Antibody Fv design against a DUF2922 domain-containing protein from a Bacillota bacterium

Target sequence: METTLQLVFLNAGGGRVTLSIPQPLADLTAVTVEAAMDQIINANVFVSAGGGLTSKVRAVLVSRQTEEIAEF

Starting Fv, numbered sequentially along each chain: VH: QVQLVESGGGVVQPGRSLRLSCAASGFTVSDYHMHWVRQAPGKGLEWVALINANTGKTYYADSVKGRFTISRDNSKNTVYLQVNTLRAEDTALYYCARDMVSENSLTLPPFDYWGQGTLVTVSS VL: QSVLTQPPSVSAAPGQMVTISCSGSSSNYFINLRSWYQHLPGTAPKLLIYDANKRPSGIPDRFSGSKSGTSVTLGITGLQTGDEADYYCGTFDFSLNELVFGGGTKLTVL

This is the structural model for those sequences.
């Protein structure tokens, strides 16, 4: 199973930009994720084509499983 | 073709100042966060400063804060590092580096293009 | 002090494989993403890997990145004498609020 944490932000141009973290460390909570996203906005080292980061949109943990049903 | 060429290094006495330049070609410097990274003799890489592409705000490593100033001149497509009150520990090869930009995604700041560096030697 | 720990040196023969680790000490929360740079003597550093496991265009697939827990690893297969260089990992350190590099690893190809 592959998991990816997607942190979605708004930029100054009103666009959405995503930081993708494959196989994130355990102990994800809403509190720790929100704190990290706030630090990313405030650190101001991350750039997007549509301007600096202005707010948090969402954090999504996406899991993908593949099951082979048949081989021919 | 992306290219970064640093200049302005030299041998100076402690307490003196230099202005380092990073002339860019193949891209517009105001579209990218631009960084300075240095390497002291026999040591590893040390991040020094950045100028934010979007806001123009500047940020510094604690080791140089208050003494160094990063700036840019968009009309010359050039980034500068003013290095003041130089100390022996500031002796290093100073690299200009470009931060990678993505349209719909963020990355942790990788430096996709670097210059060859300009040497600053602080010697009494 | 670097907050990213790398072995000071590694070595192997041409054609073999090496790994170089980059261990974080604490500050990046659940984010375990690093970049890798090759620094050949007398040249500019060159980006090999970003976001722990992605290769920029032009980097051969014998360079790979992986991660496990707080450790990120650069793998180099099919070693060539031209791979002899210093290798650095880098990241953003949230507690320092700075970009940081590991201390570097000298790769010797014997």
């Amino acid at each position: 199973m592959e998991t990816t944490l997607q942190l979605v932000f708004l930029n100054a141009g009103g666009g959405r930009v995503t930081l993708s973290i494959p196989q994130p460390l355990a102990d994800l909570t809403a509190v720790t994720v929100e704190a990290a996203m706030d630090q990313i906005i405030n650190a101001n080292v991350f750039v997007s084509a549509g301007g600096g980061l202005t707010s948090k949109v969402r954090a999504v943990l996406v899991s993908r499983q593949t099951e082979e049903i048949a081989e021919f | 073709q992306v290219q970064l060429v640093e200049s302005g290094g030299g041998v100076v006495q402690p307490g003196r100042s230099l202005r380092l330049s990073c002339a860019a070609s193949g891209f517009t410097v105001s579209d990218y966060h631009m960084h300075w990274v240095r390497q002291a003799p026999g040591k590893g890489l040390e991040w020094v400063a950045l100028i934010n592409a979007n806001t123009g705000k500047t940020y510094y490593a604690d080791s140089v804060k208050g003494r160094f100033t990063i700036s840019r001149d968009n009309s010359k497509n050039t980034v500068y590092l003013q290095v003041n009150t130089l100390r022996a520990e500031d002796t290093a090869l100073y690299y200009c580096a470009r931060d990678m930009v993505s349209e719909n995604s963020l990355t942790l700041p990788p430096f996709d293009y670097w210059g060859q560096g300009t040497l600053v030697t602080v010697s009494s | 002090q670097s907050v990213l720990t790398q072995p000071p040196s590694v070595s192997a023969a041409p054609g073999q494989m090496v790994t170089i680790s980059c261990s974080g000490s604490s500050s990046n929360y659940f984010i375990n993403l690093r970049s890798w740079y090759q620094h050949l003597p007398g040249t500019a550093p060159k980006l090999l890997i970003y976001d722990a496991n992605k290769r920029p265009s032009g980097i051969p697939d014998r360079f790979s990145g992986s991660k496990s827990g707080t450790s990120v690893t650069l793998g180099i297969t099919g070693l060539q004498t031209g791979d002899e260089a210093d290798y650095y990992c880098g990241t953003f350190d949230f507690s320092l609020n700075e970009l940081v590099f590991g201390g570097g690893t000298k790769l010797t190809v014997l």

Binding was never measured, and all structures and outcomes described here are computed predictions.

Trial 1. The edits were heavy Leu106→Ser (CDR-H3) and light Tyr29→Ala (CDR-L1). The leucine had rested against target Phe9, Val17, Thr18, Leu19 and Leu53, sharing a backbone hydrogen bond with Thr18. The tyrosine had contacted target Ala36 and hydrogen-bonded to Gln39. The pair was a predicted downgrade to binding and was dropped. No reliable binding geometry emerged, probably because one or both smaller side chains left hydrophobic surface uncovered.

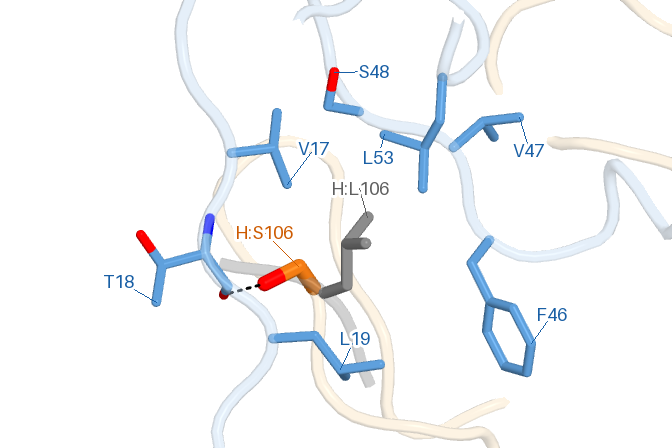
Heavy Leu106→Ser near target Val17, Thr18, Leu19 and Phe46, with the old side chain gray, the new one orange and target residues blue. In every panel, a dashed line is a polar contact in that particular model; a bond that most other predictions lack is treated as absent in the text.

Trial 2. Heavy Asn54→Thr (CDR-H2) replaced a residue that had touched target Gly51 and hydrogen-bonded to the Gly52 backbone. Predicted binding held, and the parent sequence was retained. Threonine only grazed Gly51, suggesting that the lost hydrogen bond had contributed little.

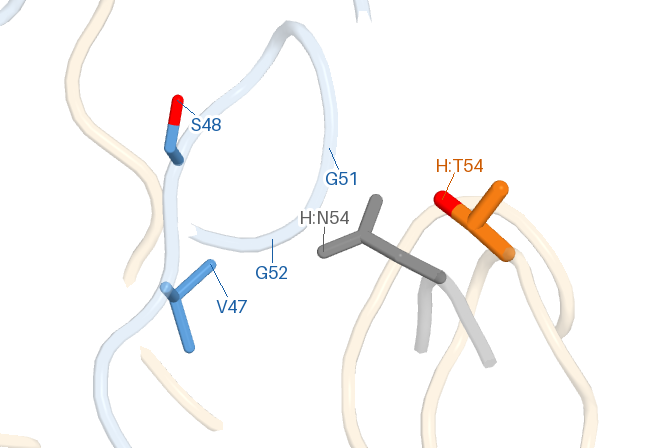
Heavy Asn54→Thr near target Ser48, Gly51 and Gly52.

Trial 3. Heavy Ala53→Val (CDR-H2) was paired with light Asn32→Trp (CDR-L1). The alanine had made no consistent target contact, and the asparagine had brushed target Leu25. The variant showed essentially unchanged predicted binding and was not kept. Valine also stayed off the target. Tryptophan settled against Leu25 while light Tyr29 lost its packing with target Gln39, so gain and loss may have cancelled.

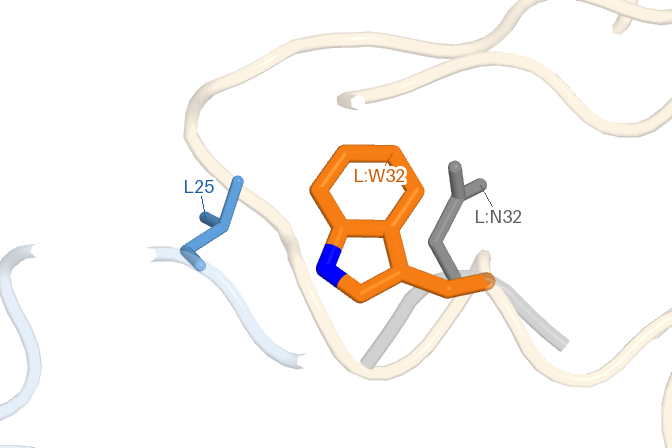
Light Asn32→Trp beside target Leu25.

Trial 4. Heavy Ser102→Gly (CDR-H3) removed a side chain at a position that had skimmed target Ser48 and Ala49. The binder bearing it performed like the parent sequence in prediction and was set aside. Glycine formed a backbone hydrogen bond with Ala49 and heavy Val101 reached Ser48, but light Tyr29 lost packing with target Gln39. The serine side chain appeared dispensable.

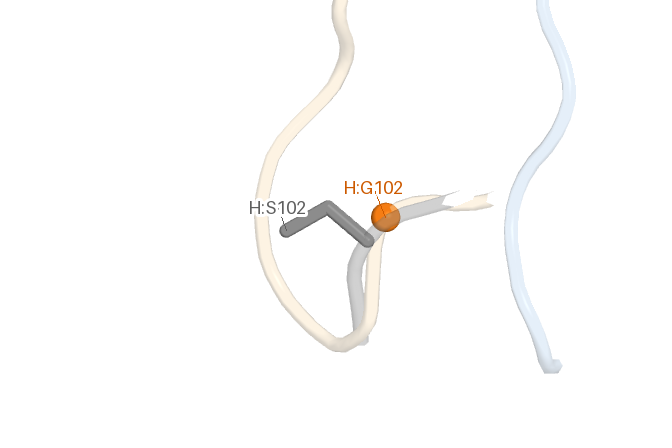
Heavy Ser102→Gly, with no target residue near enough to be drawn.

Trial 5. Heavy Ser105→Ile (CDR-H3) accompanied light Phe94→Asn (CDR-L3). The serine had grazed target Thr18, and the phenylalanine had lain against Gln39 and Ile40 of the target helix. These edits amounted to a predicted downgrade and were discarded. The model could not place the binder with confidence. A small polar amide plausibly covered Ile40 less well than an aromatic ring, although the isoleucine edit could also have contributed.

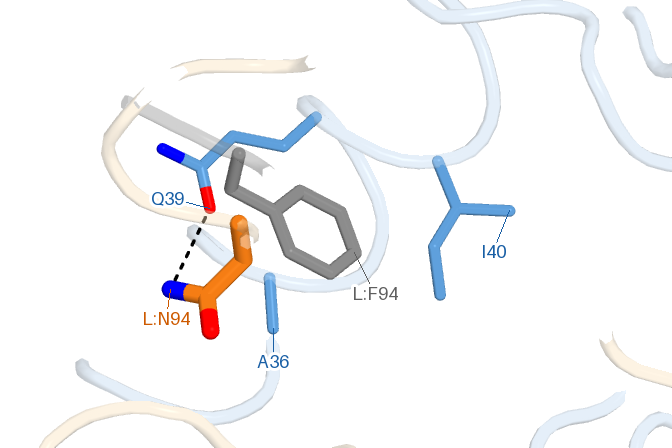
Light Phe94→Asn near target Ala36, Gln39 and Ile40.

Trial 6. The edits were heavy Ser105→Glu and light Asn97→Tyr (CDR-L3), at positions that had only brushed target Thr18 and Ala43, respectively. Predicted binding improved, and both entered the parent sequence. Glutamate remained marginal, whereas tyrosine lay against target Ala43 and Val45 and hydrogen-bonded to the Ala43 and Asn44 backbones. Heavy Asn54 gained hydrogen bonds to target Asn44 and Phe46, while heavy Tyr59 lost its bond to Asn44 and heavy His33 and Leu50 lost packing with Val45. Tyrosine's ring and hydroxyl seemed suited to this helix-loop junction, but its effect was not isolated.

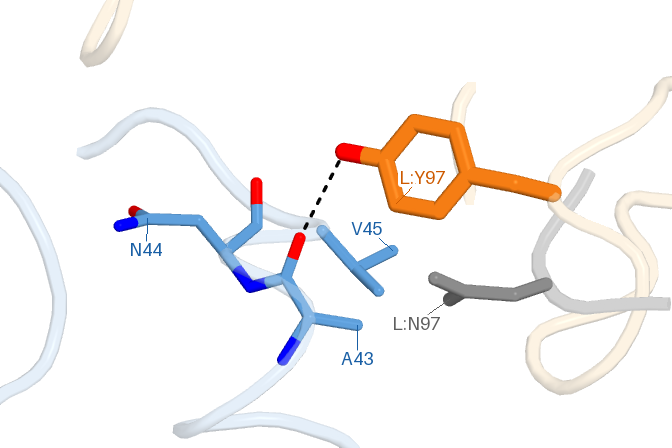
Light Asn97→Tyr near target Ala43, Asn44 and Val45.

Trial 7. Heavy Asn52→Arg (CDR-H2) was combined with heavy Leu106→Tyr. The asparagine had hydrogen-bonded to the target Asn44 backbone, and the leucine's hydrophobic contacts by then included target Phe46. The variant showed much poorer predicted binding and was rejected. Its placement was uncertain. Tyrosine may have fitted the leucine's site badly, or arginine may have been too long to preserve the hydrogen bond.

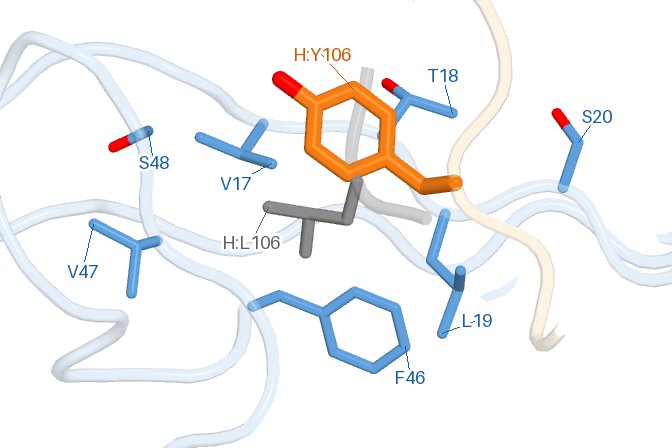
Heavy Leu106→Tyr near target Val17, Thr18, Leu19 and Phe46.

Trial 8. Light Phe30→Val (CDR-L1) was paired with light Phe94→Leu. The ring at position 30 had reached target Leu5, Leu7, Leu28, Val33 and Ala36, and that at 94 had covered target Gln39, Ile40, Val45 and Phe46. The resulting binder was predicted to perform like the parent sequence, which stayed in place. Valine met target Leu28, Thr32 and Ala36, while leucine kept only Gln39. New packing of light Ile31 with target Ile40 and heavy Leu108 with Phe46 may have compensated.

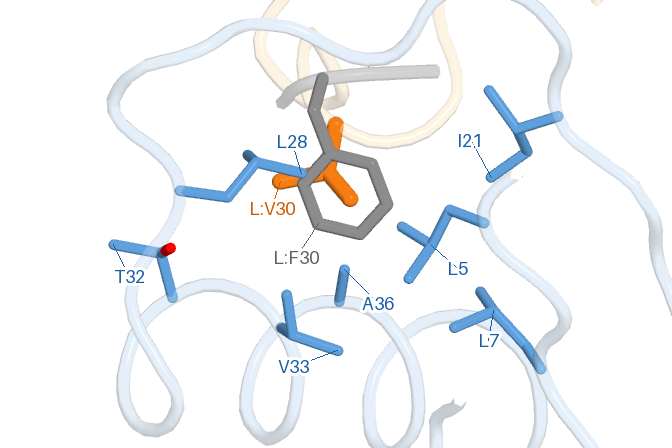
Light Phe30→Val near target Leu5, Leu28, Thr32 and Ala36.

Trial 9. Heavy Leu106→Asp came with light Ser95→Val (CDR-L3). The leucine had occupied the patch around target Phe9, Leu19 and Phe46, and the serine had hydrogen-bonded to target Gln39. This was a large predicted downgrade, and neither edit was kept. No dependable complex was obtained. Burying a carboxylate among nonpolar residues would be costly, and valine lacked the serine hydroxyl, so either could have been responsible.

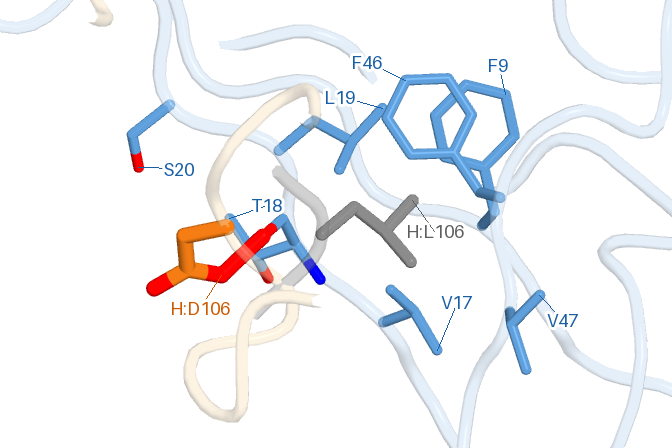
Heavy Leu106→Asp near target Phe9, Val17, Leu19 and Phe46.

Trial 10. Light Leu33→Trp (CDR-L1) replaced a side chain resting on target Ile21 and Pro22. Predicted binding worsened, so leucine stayed. The binder had no well-defined position on the target. With no second edit involved, the likeliest explanation was that the indole was too bulky for the space beside this strand.

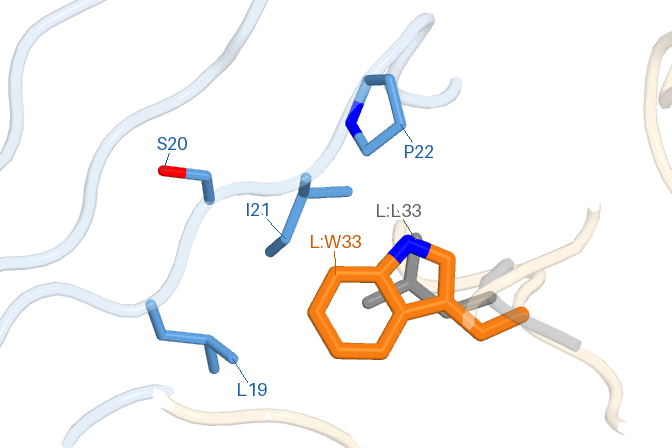
Light Leu33→Trp near target Leu19, Ile21 and Pro22.

Trial 11. The edits were heavy Val101→Gln (CDR-H3) and light Tyr97→Met. The valine had contacted target Val47 and Ser48, and the tyrosine had engaged target Ala43, Asn44 and Val45. The variant showed poorer predicted binding and was dropped. Its docking was unresolved. Methionine could not reproduce tyrosine's hydroxyl bonds, and glutamine brought polarity next to Val47, either of which might have loosened the interface.

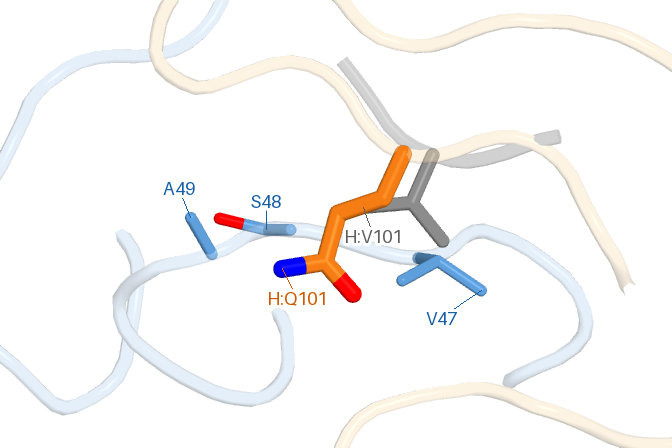
Heavy Val101→Gln near target Val47, Ser48 and Ala49.

Trial 12. Light Phe30→Val was made alone, removing the ring that had reached target Leu5, Leu7, Leu28, Val33 and Ala36. This binder was predicted to outperform the parent sequence and replaced it. Valine again met target Leu28, Thr32 and Ala36. Light Asn28 gained a hydrogen bond to target Gln39 and light Ile31 reached Ala36, suggesting that a smaller residue let CDR-L1 sit better against the helix. By comparison, light Phe94→Leu had probably cancelled this benefit in trial 8.

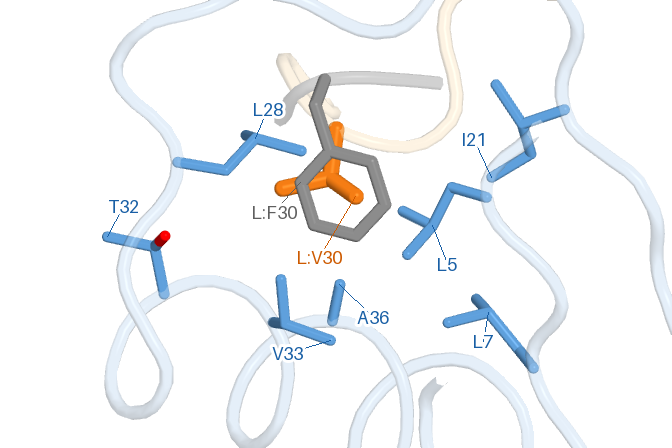
Light Phe30→Val near target Leu28, Thr32, Val33 and Ala36.

Trial 13. Heavy Asn54→Tyr was paired with light Phe92→Tyr (CDR-L3). The asparagine had hydrogen-bonded to target Asn44, and the phenylalanine had touched target Val45. The pair was neutral for predicted binding and was not adopted. Heavy Tyr54 met target Gly51 and hydrogen-bonded to the Ser48 backbone. Light Tyr92 covered target Ala43 and Val45, but light Tyr97 lost its hold on both, so the two may have competed for one surface.

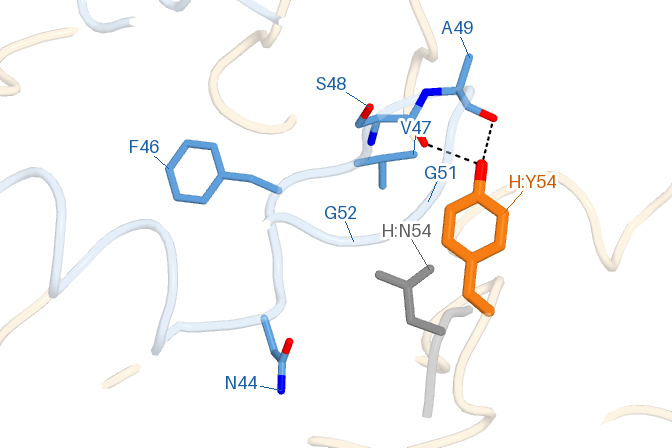
Heavy Asn54→Tyr near target Asn44, Ser48 and Gly51.

Trial 14. Heavy Asn54→Tyr, again replacing the partner of target Asn44, was combined with heavy Pro109→Leu (CDR-H3). The proline had lain against target Val45 and Phe46. Predicted binding improved, and both edits joined the parent sequence. Tyrosine rested on target Gly51, and leucine kept the proline's partners. Heavy Tyr59 and Ser102 gained hydrogen bonds to the target Asn44 and Ala49 backbones, respectively, although light Tyr97 lost some contacts. Leucine may have fitted the hydrophobic loop better or let CDR-H3 adjust, but neither edit was tested alone.

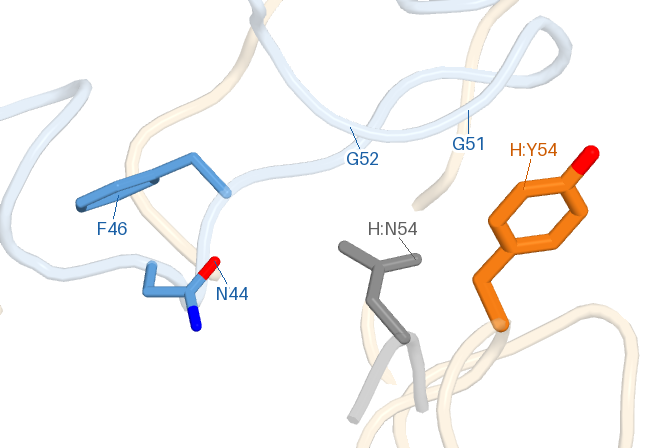
Heavy Asn54→Tyr near target Asn44, Gly51 and Gly52.

Trial 15. The edits were heavy His33→Trp (CDR-H1) and heavy Tyr54→His. The histidine had hydrogen-bonded to the target Val45 backbone and touched Val47, and the tyrosine had covered target Gly51. The variant showed far poorer predicted binding and was rejected. Tryptophan contacted target Asn44, Val45 and Val47 without that hydrogen bond, and heavy His54 made no lasting contact. Heavy Tyr59 and Ser102 lost their bonds to the target backbone, suggesting that the pair had unseated the heavy chain from this loop.

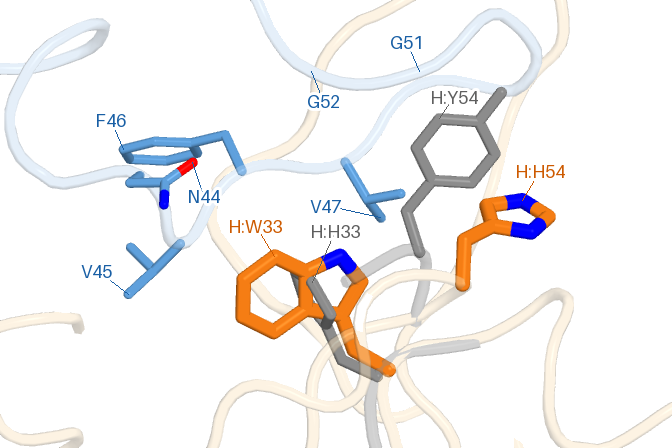
Heavy His33→Trp and heavy Tyr54→His near target Asn44, Val45, Val47 and Gly51.

The best design came from trial 14. It carried heavy Asn54→Tyr, Ser105→Glu and Pro109→Leu with light Phe30→Val and Asn97→Tyr. It was predicted to bind far better than the starting Fv, with a confidently modelled interface.

Final sequence: VH: QVQLVESGGGVVQPGRSLRLSCAASGFTVSDYHMHWVRQAPGKGLEWVALINAYTGKTYYADSVKGRFTISRDNSKNTVYLQVNTLRAEDTALYYCARDMVSENELTLLPFDYWGQGTLVTVSS VL: QSVLTQPPSVSAAPGQMVTISCSGSSSNYVINLRSWYQHLPGTAPKLLIYDANKRPSGIPDRFSGSKSGTSVTLGITGLQTGDEADYYCGTFDFSLYELVFGGGTKLTVL

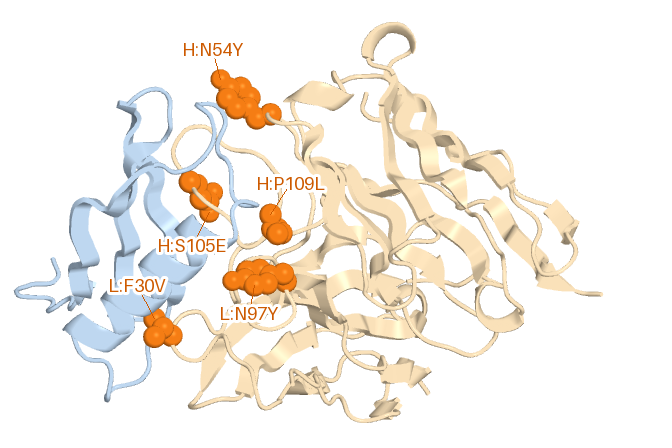
The final complex, with the target pale blue, the binder pale orange and side chains that differ from the start as orange spheres.

Overall, the predictions favored closely fitted hydrophobic side chains supported by hydrogen bonds to the target backbone. Heavy Leu106 covered target Phe9, Leu19, Phe46 and Leu53 and paired with the Thr18 backbone. Heavy Leu108, heavy Leu109 and light Phe92 gathered around the target's Val45 and Phe46, while heavy His33, Tyr59 and Ser102 bonded to the backbone of that loop. Tyrosines at heavy 54 and light 97 suited its margins, though each arrived with another edit. Along the target helix, the predictions favored a small valine at light 30 and a phenylalanine at light 94, and beside target Ile21 they preferred leucine to tryptophan at light 33.

Paired edits gave less certain warnings against small polar, charged or aromatic replacements for heavy Leu106, against shrinking light Phe94, and against giving up the hydrogen bonding of heavy His33. Added bulk or extra contacts alone did not ensure better predicted binding.